Researcher: The target is an MmcQ/YjbR family DNA-binding protein from Actinomycetota: MSSDDDVRRLALALPETEERTAYGTPAFYVGKKMFARFHDQPGVLVCWRADLGEREALLQGEPEAFFTTPHYDGHPSVLVRLEAVSTARLGEVLQEAWRARATKRILRDADADADADTDTDTD

The starting nanobody, numbered sequentially along its chain, is: EVQLVESGGGLVQPGGSLTLSCAASGFTSDDVDMAWYRQAPGKKRELVAYIDDDGKANYMKSVKGRFTISRDNAKNSVYLQMNSLRAEDTAVYYCAAIDFEQDEFYWGQGTLVTVSS

Structure prediction before any mutation:
């Protein structure tokens, strides 16, 4: 079970991430790009998911935690029911959304000592 | 009114190339991400590539190294250069505009790409 405070803690721990209000709800940005925001419905987070196959896998595999509505159907996002997701799982979902939206520089800086398959520095 | 108009689809031999173009208009926001999705017969729609306003591109694994997404922000256009085409690339390709901040997502009508010998 996760809360709005868990979302803030987990999202703001990601590099170059800040919280801003967008259209009346708090949202999380990496640089200039939003990757998650609180939905108007309490306890719901809207999270970026450009890969629709991965989105479908979440919706089908973990329907208690991940859902959609007619407004979001087919969109590159997934809705997260915070009361139904562990903080570990929430962290994974936030990090993947953050990685999809982060600039190449931000990703490089975050991965510099941990990612051996990032070899742009050797080329 | 937002409009996305794709062009450039057609029939091509395996190993061949095509360039898809998408002309976008009517956005109220200056800063939207652009993408190409595709849907093969009997399959779900899948992301092929997307490009943000800073030029950061991401590709699905099966097309990386063969496809290149690019955009011309002055013309509000996005392109998909498809090289080394394979039969499994046969699909309707959709241009998409993604304004996640405003919860607005737009799709074009699709352009058919058929890769067949």
């Amino acid at each position: 079970m996760s809360s709005d405070d868990d979302v803030r803690r987990l999202a703001l721990a990601l590099p170059e991430t800040e919280e801003r209000t967008a259209y009346g709800t708090p949202a999380f940005y990496v640089g200039k790009k939003m990757f998650a925001r609180f939905h108007d419905q309490p306890g719901v987070l809207v999270c970026w998911r450009a890969d629709l196959g991965e989105r479908e896998a979440l919706l089908q595999g973990e329907p208690e935690a991940f859902f959609t509505t007619p407004h979001y159907d087919g969109h590159p996002s997934v809705l997260v029911r915070l009361e139904a997701v562990s903080t570990a799982r929430l962290g994974e979902v936030l990090q993947e959304a953050w990685r999809a939206r982060a600039t190449k520089r931000i990703l490089r800086d975050a991965d510099a000592d941990a990612d051996a398959d990032t070899d742009t520095d050797t080329d | 009114e937002v409009q996305l108009v794709e062009s450039g689809g057609g029939l091509v031999q395996p190993g061949g190339s095509l360039t898809l173009s998408c002309a976008a208009s009517g956005f109220t926001s200056d800063d939207v991400d652009m993408a190409w999705y595709r849907q093969a017969p009997g399959k779900k729609r899948e992301l092929v590539a997307y490009i943000d306003d800073d030029g950061k591109a991401n590709y699905m694994k099966s097309v990386k190294g063969r496809f290149t997404i690019s955009r011309d922000n002055a013309k509000n256009s996005v392109y998909l250069q498809m090289n080394s085409l394979r039969a499994e690339d046969t699909a309707v390709y959709y241009c998409a505009a993604i304004d996640f901040e405003q919860d607005e997502f737009y799709w074009g009508q699709g352009t058919l790409v058929t890769v067949s010998s």

Modeller: All structures and binding effects here are computed rather than measured.

Researcher: Describe the predicted binding consequence of E101M with D103N.

Modeller: Decline. In the starting binder's CDR3 loop, Glu101 hydrogen-bonds to target Tyr29, while Asp103 forms a salt bridge with target Arg37 and hydrogen-bonds to His71 and Tyr72. The variant has no reliable modelled pose, so losing these polar contacts is only a possible cause. The starting design remains the current lead.

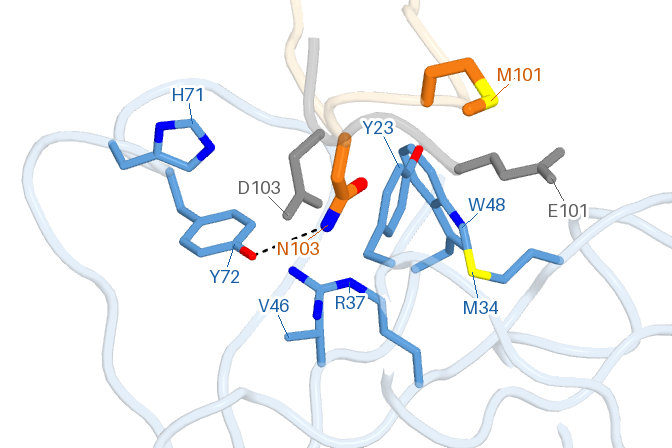
D103N and E101M, with old side chains gray, new ones orange and target residues blue, including Met34, Arg37 and Tyr72. The close-ups each come from a single predicted structure, whose polar contacts are dashed; only those that persist from model to model count as bonds in the text.

Researcher: How does F105N look for binding?

Modeller: Unremarkable, with predicted binding about the same. Phe105 in CDR3 rests against target His75 and Pro76, whereas asparagine only grazes His71 and His75. Binder Tyr50 gains contact with target Ala50, which may compensate. The mutation is not kept.

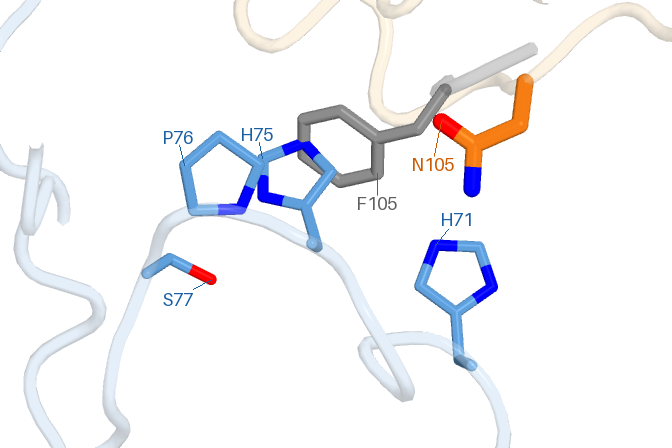
F105N beside target His71, His75 and Pro76.

Researcher: What happens to binding when the binder carries F100V and D103Y?

Modeller: It is predicted to deteriorate. Binder Phe100 sits among target residues including Met34, Phe35, Val46 and Trp48. Valine may be too small for that hydrophobic patch, and tyrosine lacks the charge Asp103 offers target Arg37. With no dependable pose, both ideas are tentative. Neither mutation is kept.

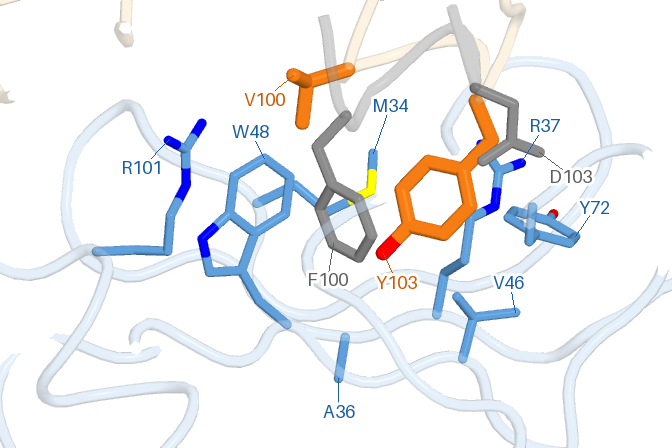
D103Y and F100V near target Met34, Arg37, Trp48 and Tyr72.

Researcher: What is predicted for binding with I98W and F100W?

Modeller: Improvement, and a large one. Binder Trp98 keeps isoleucine's contacts with target Trp48 and Pro76 and adds His75. Binder Trp100 still meets target Met34, Val46 and Trp48, now reaches His75, and hydrogen-bonds through its backbone to Arg37. The broader rings probably cover this surface better, though the trial cannot divide the credit. Both mutations enter the current lead.

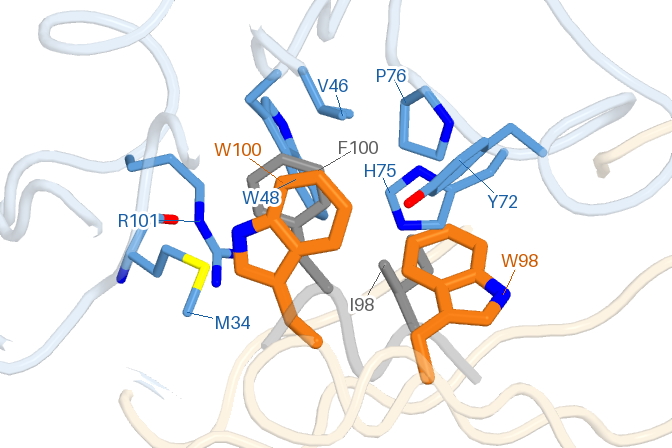
F100W and I98W with target Met34, Trp48, His75 and Pro76.

Researcher: How do D53E and Q102S look?

Modeller: Poor; predicted binding deteriorates. Asp53 in CDR2 forms a salt bridge with target Lys33, but the longer glutamate merely lies against it, and binder Asp31 loses its own bridge to that lysine. Binder Ser102 still touches target Tyr23 but lacks glutamine's hydrogen bond. Side-chain length may matter at either site, and both mutations are dropped.

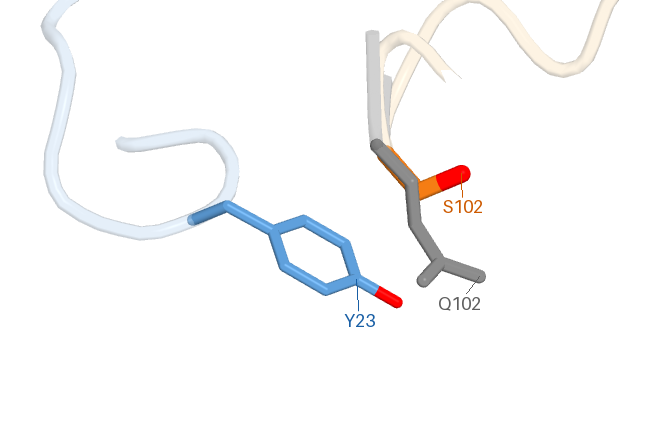
Q102S beside target Tyr23.

Researcher: What happens to binding with D103Y and F105S?

Modeller: It is predicted to fall sharply. Binder Tyr103 lies against target Arg37, Val46 and Tyr72 but gives up aspartate's hydrogen bonds to His71 and Tyr72. Binder Phe105 covers target His71, Tyr72 and His75, whereas serine hardly reaches His75. The added packing apparently cannot repay the losses, so the current lead stands.

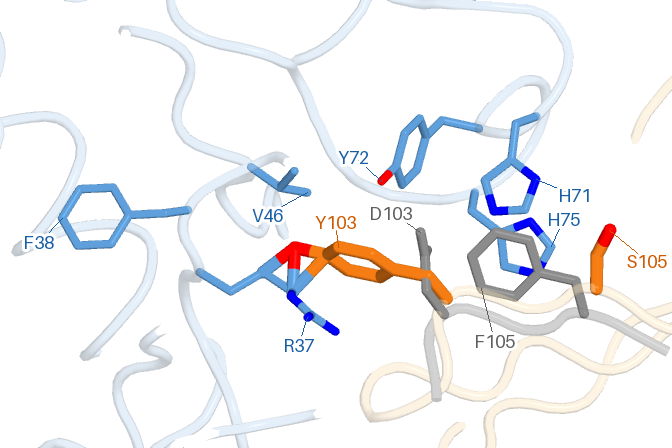
D103Y and F105S near target Arg37, His71, Tyr72 and His75.

Researcher: Give me a verdict on the predicted effect of W98E with F105D.

Modeller: Decline, a steep one. In the current lead, these two aromatic residues together cover target Trp48, His71, Tyr72, His75 and Pro76. Carboxylates are costly to bury and probably suit those rings poorly, but there is no trustworthy pose to confirm it. Neither is kept.

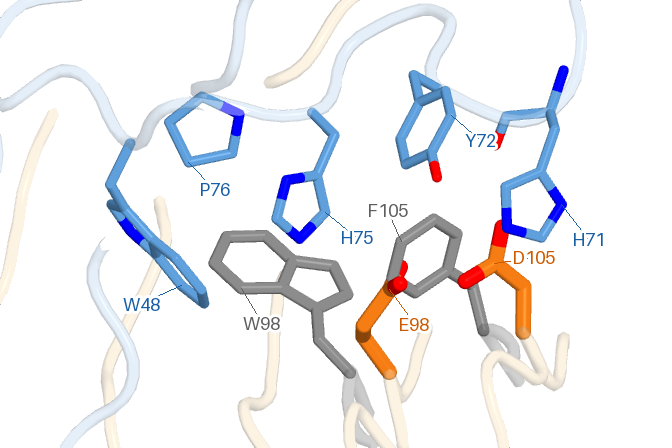
W98E and F105D with target Trp48, His71, His75 and Pro76.

Researcher: How does N58D look for binding?

Modeller: Poor; modelled binding weakens. Asn58 in CDR2 only brushes target Ala50. Aspartate contacts target Leu52 and hydrogen-bonds to its backbone, but also brings a negative charge close to target Asp51. Repulsion plausibly outweighs the new contacts, and Asn58 stays.

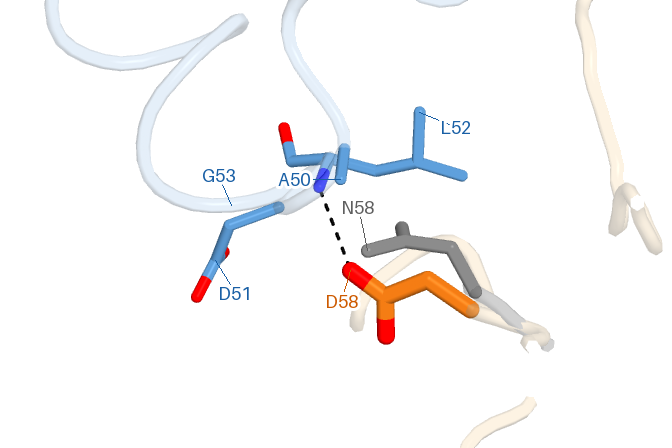
N58D near target Ala50, Asp51 and Leu52, with the old binder laid onto the new pose.

Researcher: What happens when the binder carries Y50T and F105L?

Modeller: Predicted binding deteriorates greatly. Binder Tyr50 lies against target Trp48, Ala50 and Pro76 and hydrogen-bonds to the Ala50 backbone; threonine just skims Pro76. Binder Leu105 retains only a faint contact with target His71. Binder Trp98 also loses target Trp48 and Pro76, suggesting that the smaller residues unsettle neighbouring packing. Both are discarded.

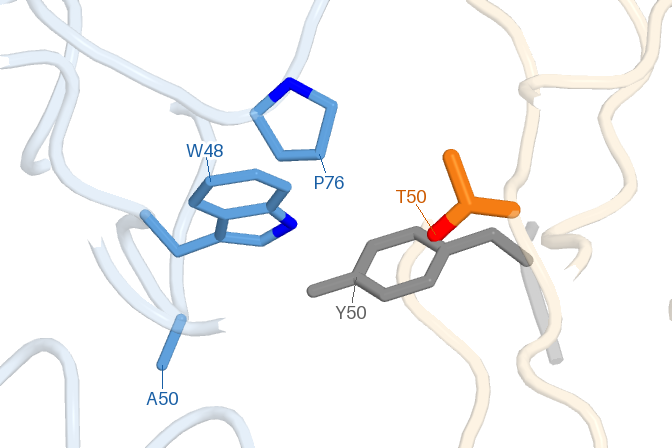
Y50T beside target Trp48, Ala50 and Pro76.

Researcher: What is the predicted consequence of E101P with Q102R?

Modeller: Improvement. The direct contacts explain little: binder Pro101 meets target Tyr23 and Met34 as glutamate does, without its backbone hydrogen bond to Arg37, and binder Arg102 engages Tyr23 much as glutamine does. However, binder Trp100 gains target Phe35 and Arg37, and framework Leu47 gains target Gly74. Proline may stiffen the loop favorably, but neither mutation is isolated. Both join the current lead.

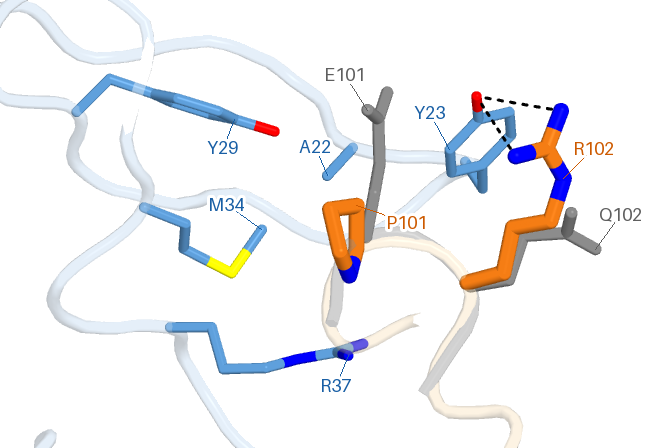
E101P and Q102R with target Tyr23, Tyr29, Met34 and Arg37.

Researcher: How does W98V with F105N look?

Modeller: Very poor; computed binding drops a long way. Binder Val98 makes no lasting contact where tryptophan spans target Trp48, His75 and Pro76. Binder Asn105 trades aromatic packing for a hydrogen bond to His75, and binder Asp54 loses its salt bridge to target Lys33. Valine seems too short here, although this trial alone cannot assign blame. The current lead is unchanged.

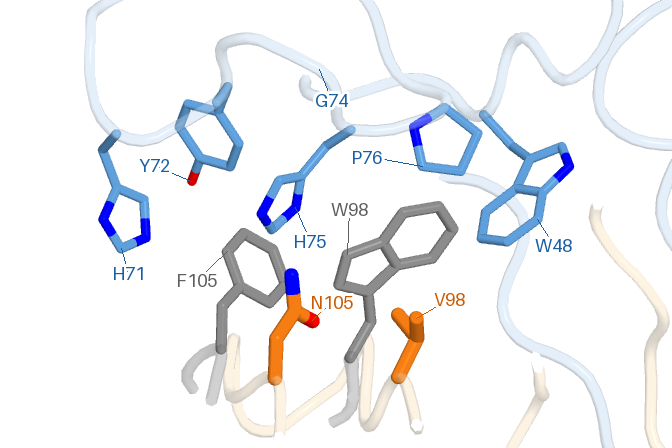
F105N and W98V near target Trp48, His71, His75 and Pro76.

Researcher: What happens to binding with K56R and R102G?

Modeller: It is expected to weaken severely. Lys56 in CDR2 hydrogen-bonds to the backbone of target Ala100. Arginine extends that to Arg101 and Ala102 but puts its positive charge near target Lys33. Meanwhile, binder Gly102 loses the hydrogen bond and most of the contact with target Tyr23, and may loosen the loop. Either mutation could be responsible, and neither is kept.

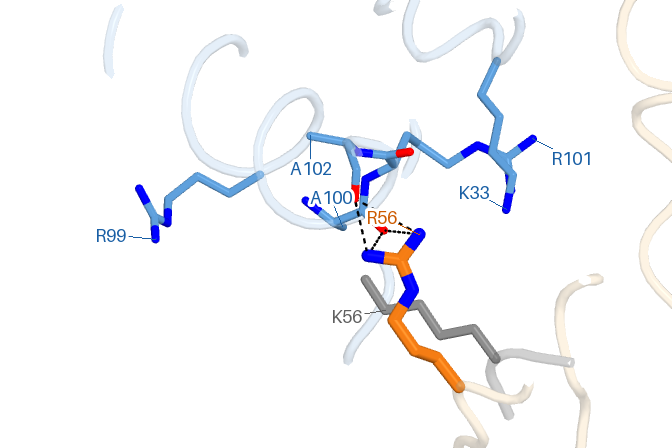
K56R with target Lys33, Ala100, Arg101 and Ala102.

Researcher: Describe the predicted effect of Y50S with D53N.

Modeller: Decline. Binder Ser50 has no stable contact to replace tyrosine's hold on target Trp48, Ala50 and Pro76. Neutral Asn53 in the binder cannot keep the salt bridge to target Lys33. Lost packing and lost charge pairing are both plausible causes, and the current lead stays.

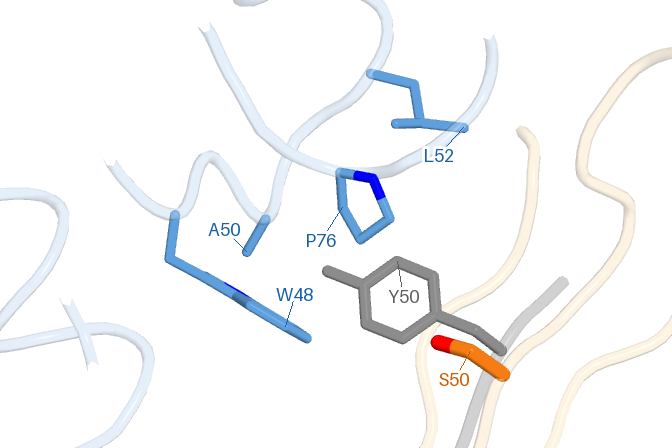
Y50S near target Trp48, Ala50, Leu52 and Pro76.

Researcher: How does W100F look for binding?

Modeller: Poor; predicted binding deteriorates. Binder Phe100 keeps target Met34, Val46, Trp48 and His75, but stops packing against Phe35 and Arg37, although its backbone hydrogen-bonds to the latter. Framework contacts with target Asp73 and Gly74 also disappear. This lone reversal shows that the predictions prefer tryptophan here, probably for its larger surface, so Trp100 stays.

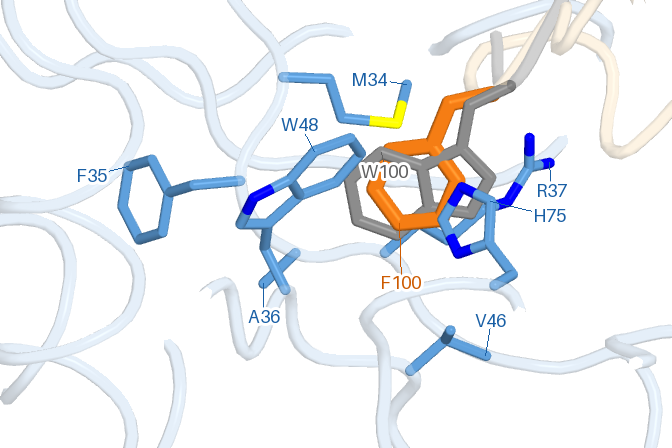
W100F among target Met34, Phe35, Arg37, Val46 and Trp48.

Researcher: What happens when the binder carries R102G and F105N?

Modeller: Modelled binding becomes much weaker. Binder Gly102 again scarcely reaches target Tyr23. Binder Asn105 hydrogen-bonds to the backbone of target His71 in place of phenylalanine's packing against His71, Tyr72 and His75. Both trials containing R102G fare badly, which casts suspicion on glycine. The pair is not kept.

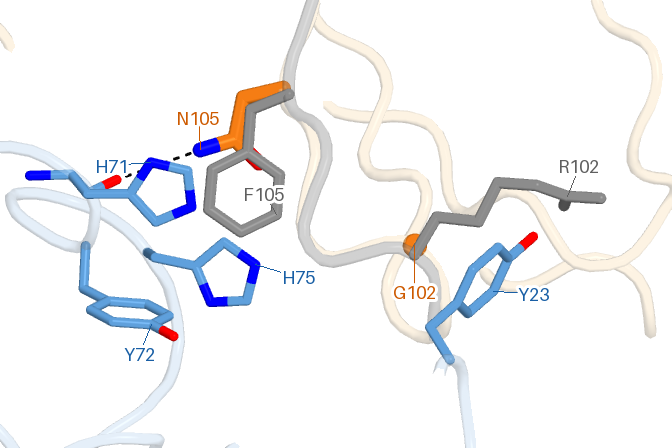
F105N and R102G with target Tyr23, His71, Tyr72 and His75.

Researcher: What is predicted for F105N alone on the current lead?

Modeller: Improvement. Binder Asn105 replaces ring packing with hydrogen bonds to target His75 and the His71 backbone. Elsewhere, binder Asp31 and Tyr37 gain hydrogen bonds to the target backbone, while binder Lys44 loses its salt bridge to target Asp73. The mutation joins the current lead. Since it makes little difference in the starting design, its benefit probably depends on the remodelled CDR3 around it. The result also points to W98V and R102G as the damaging partners in their pairings with F105N.

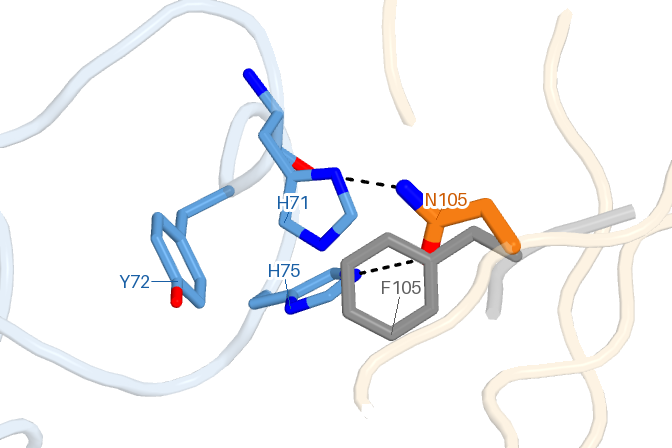
F105N beside target His71, Tyr72 and His75.

Researcher: How does W100M look?

Modeller: Poor; computed binding weakens. Binder Met100 preserves the backbone hydrogen bond to target Arg37 and the contact with Trp48, but loses Met34, His75 and Pro76. A slim, flexible chain apparently cannot cover what the indole ring does. Trp100 is retained.

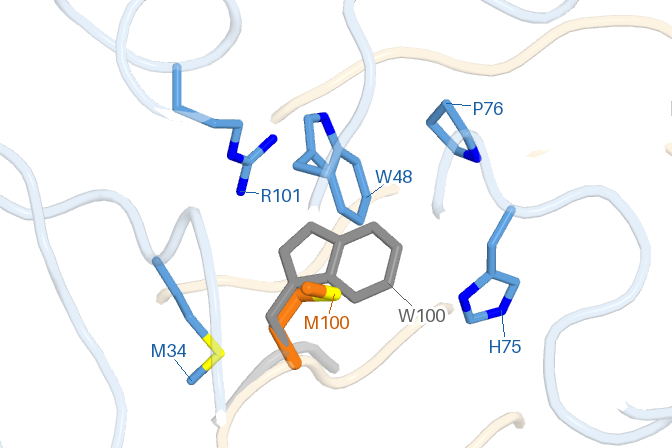
W100M with target Met34, Trp48, His75 and Pro76.

Researcher: Which design is best overall?

Modeller: The one carrying I98W, F100W, E101P, Q102R and F105N. It has a confidently modelled interface and is predicted to bind far better than the start. Its sequence is: EVQLVESGGGLVQPGGSLTLSCAASGFTSDDVDMAWYRQAPGKKRELVAYIDDDGKANYMKSVKGRFTISRDNAKNSVYLQMNSLRAEDTAVYYCAAWDWPRDENYWGQGTLVTVSS

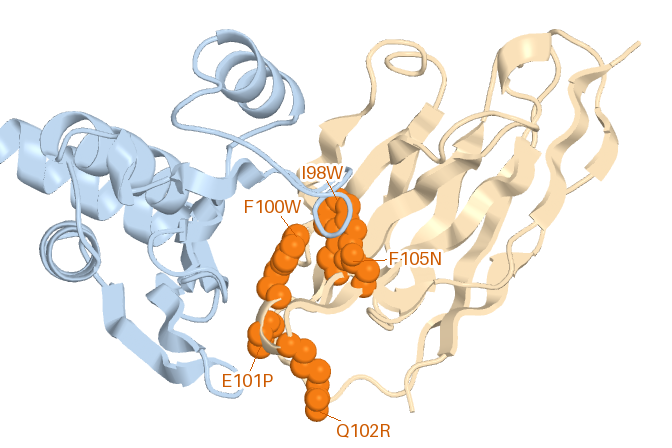
The whole final complex, with the target pale blue, the binder pale orange and side chains that differ from the start as orange spheres.

Researcher: What does this target want from a binder?

Modeller: The predictions favor broad aromatic side chains at the centre: binder Trp98 against target His75 and Pro76, and binder Trp100 against target Met34 and Trp48. Nearby, they favor the binder's Pro101 and Arg102 pair at target Tyr23, with binder Asp103 and Asn105 hydrogen-bonding to target His71, Tyr72 and His75. Asn105 helps only with the other mutations in place. In CDR2, they favor keeping Tyr50 against target Pro76 and Asp53 paired with target Lys33, although the evidence for these, as for Asp103, comes from double mutations.

They disfavor smaller residues at binder positions 98 and 100, glycine at 102, and an acid at 58 beside target Asp51. Extra hydrogen bonds or packing do not ensure better predicted binding when they also bring like charges together.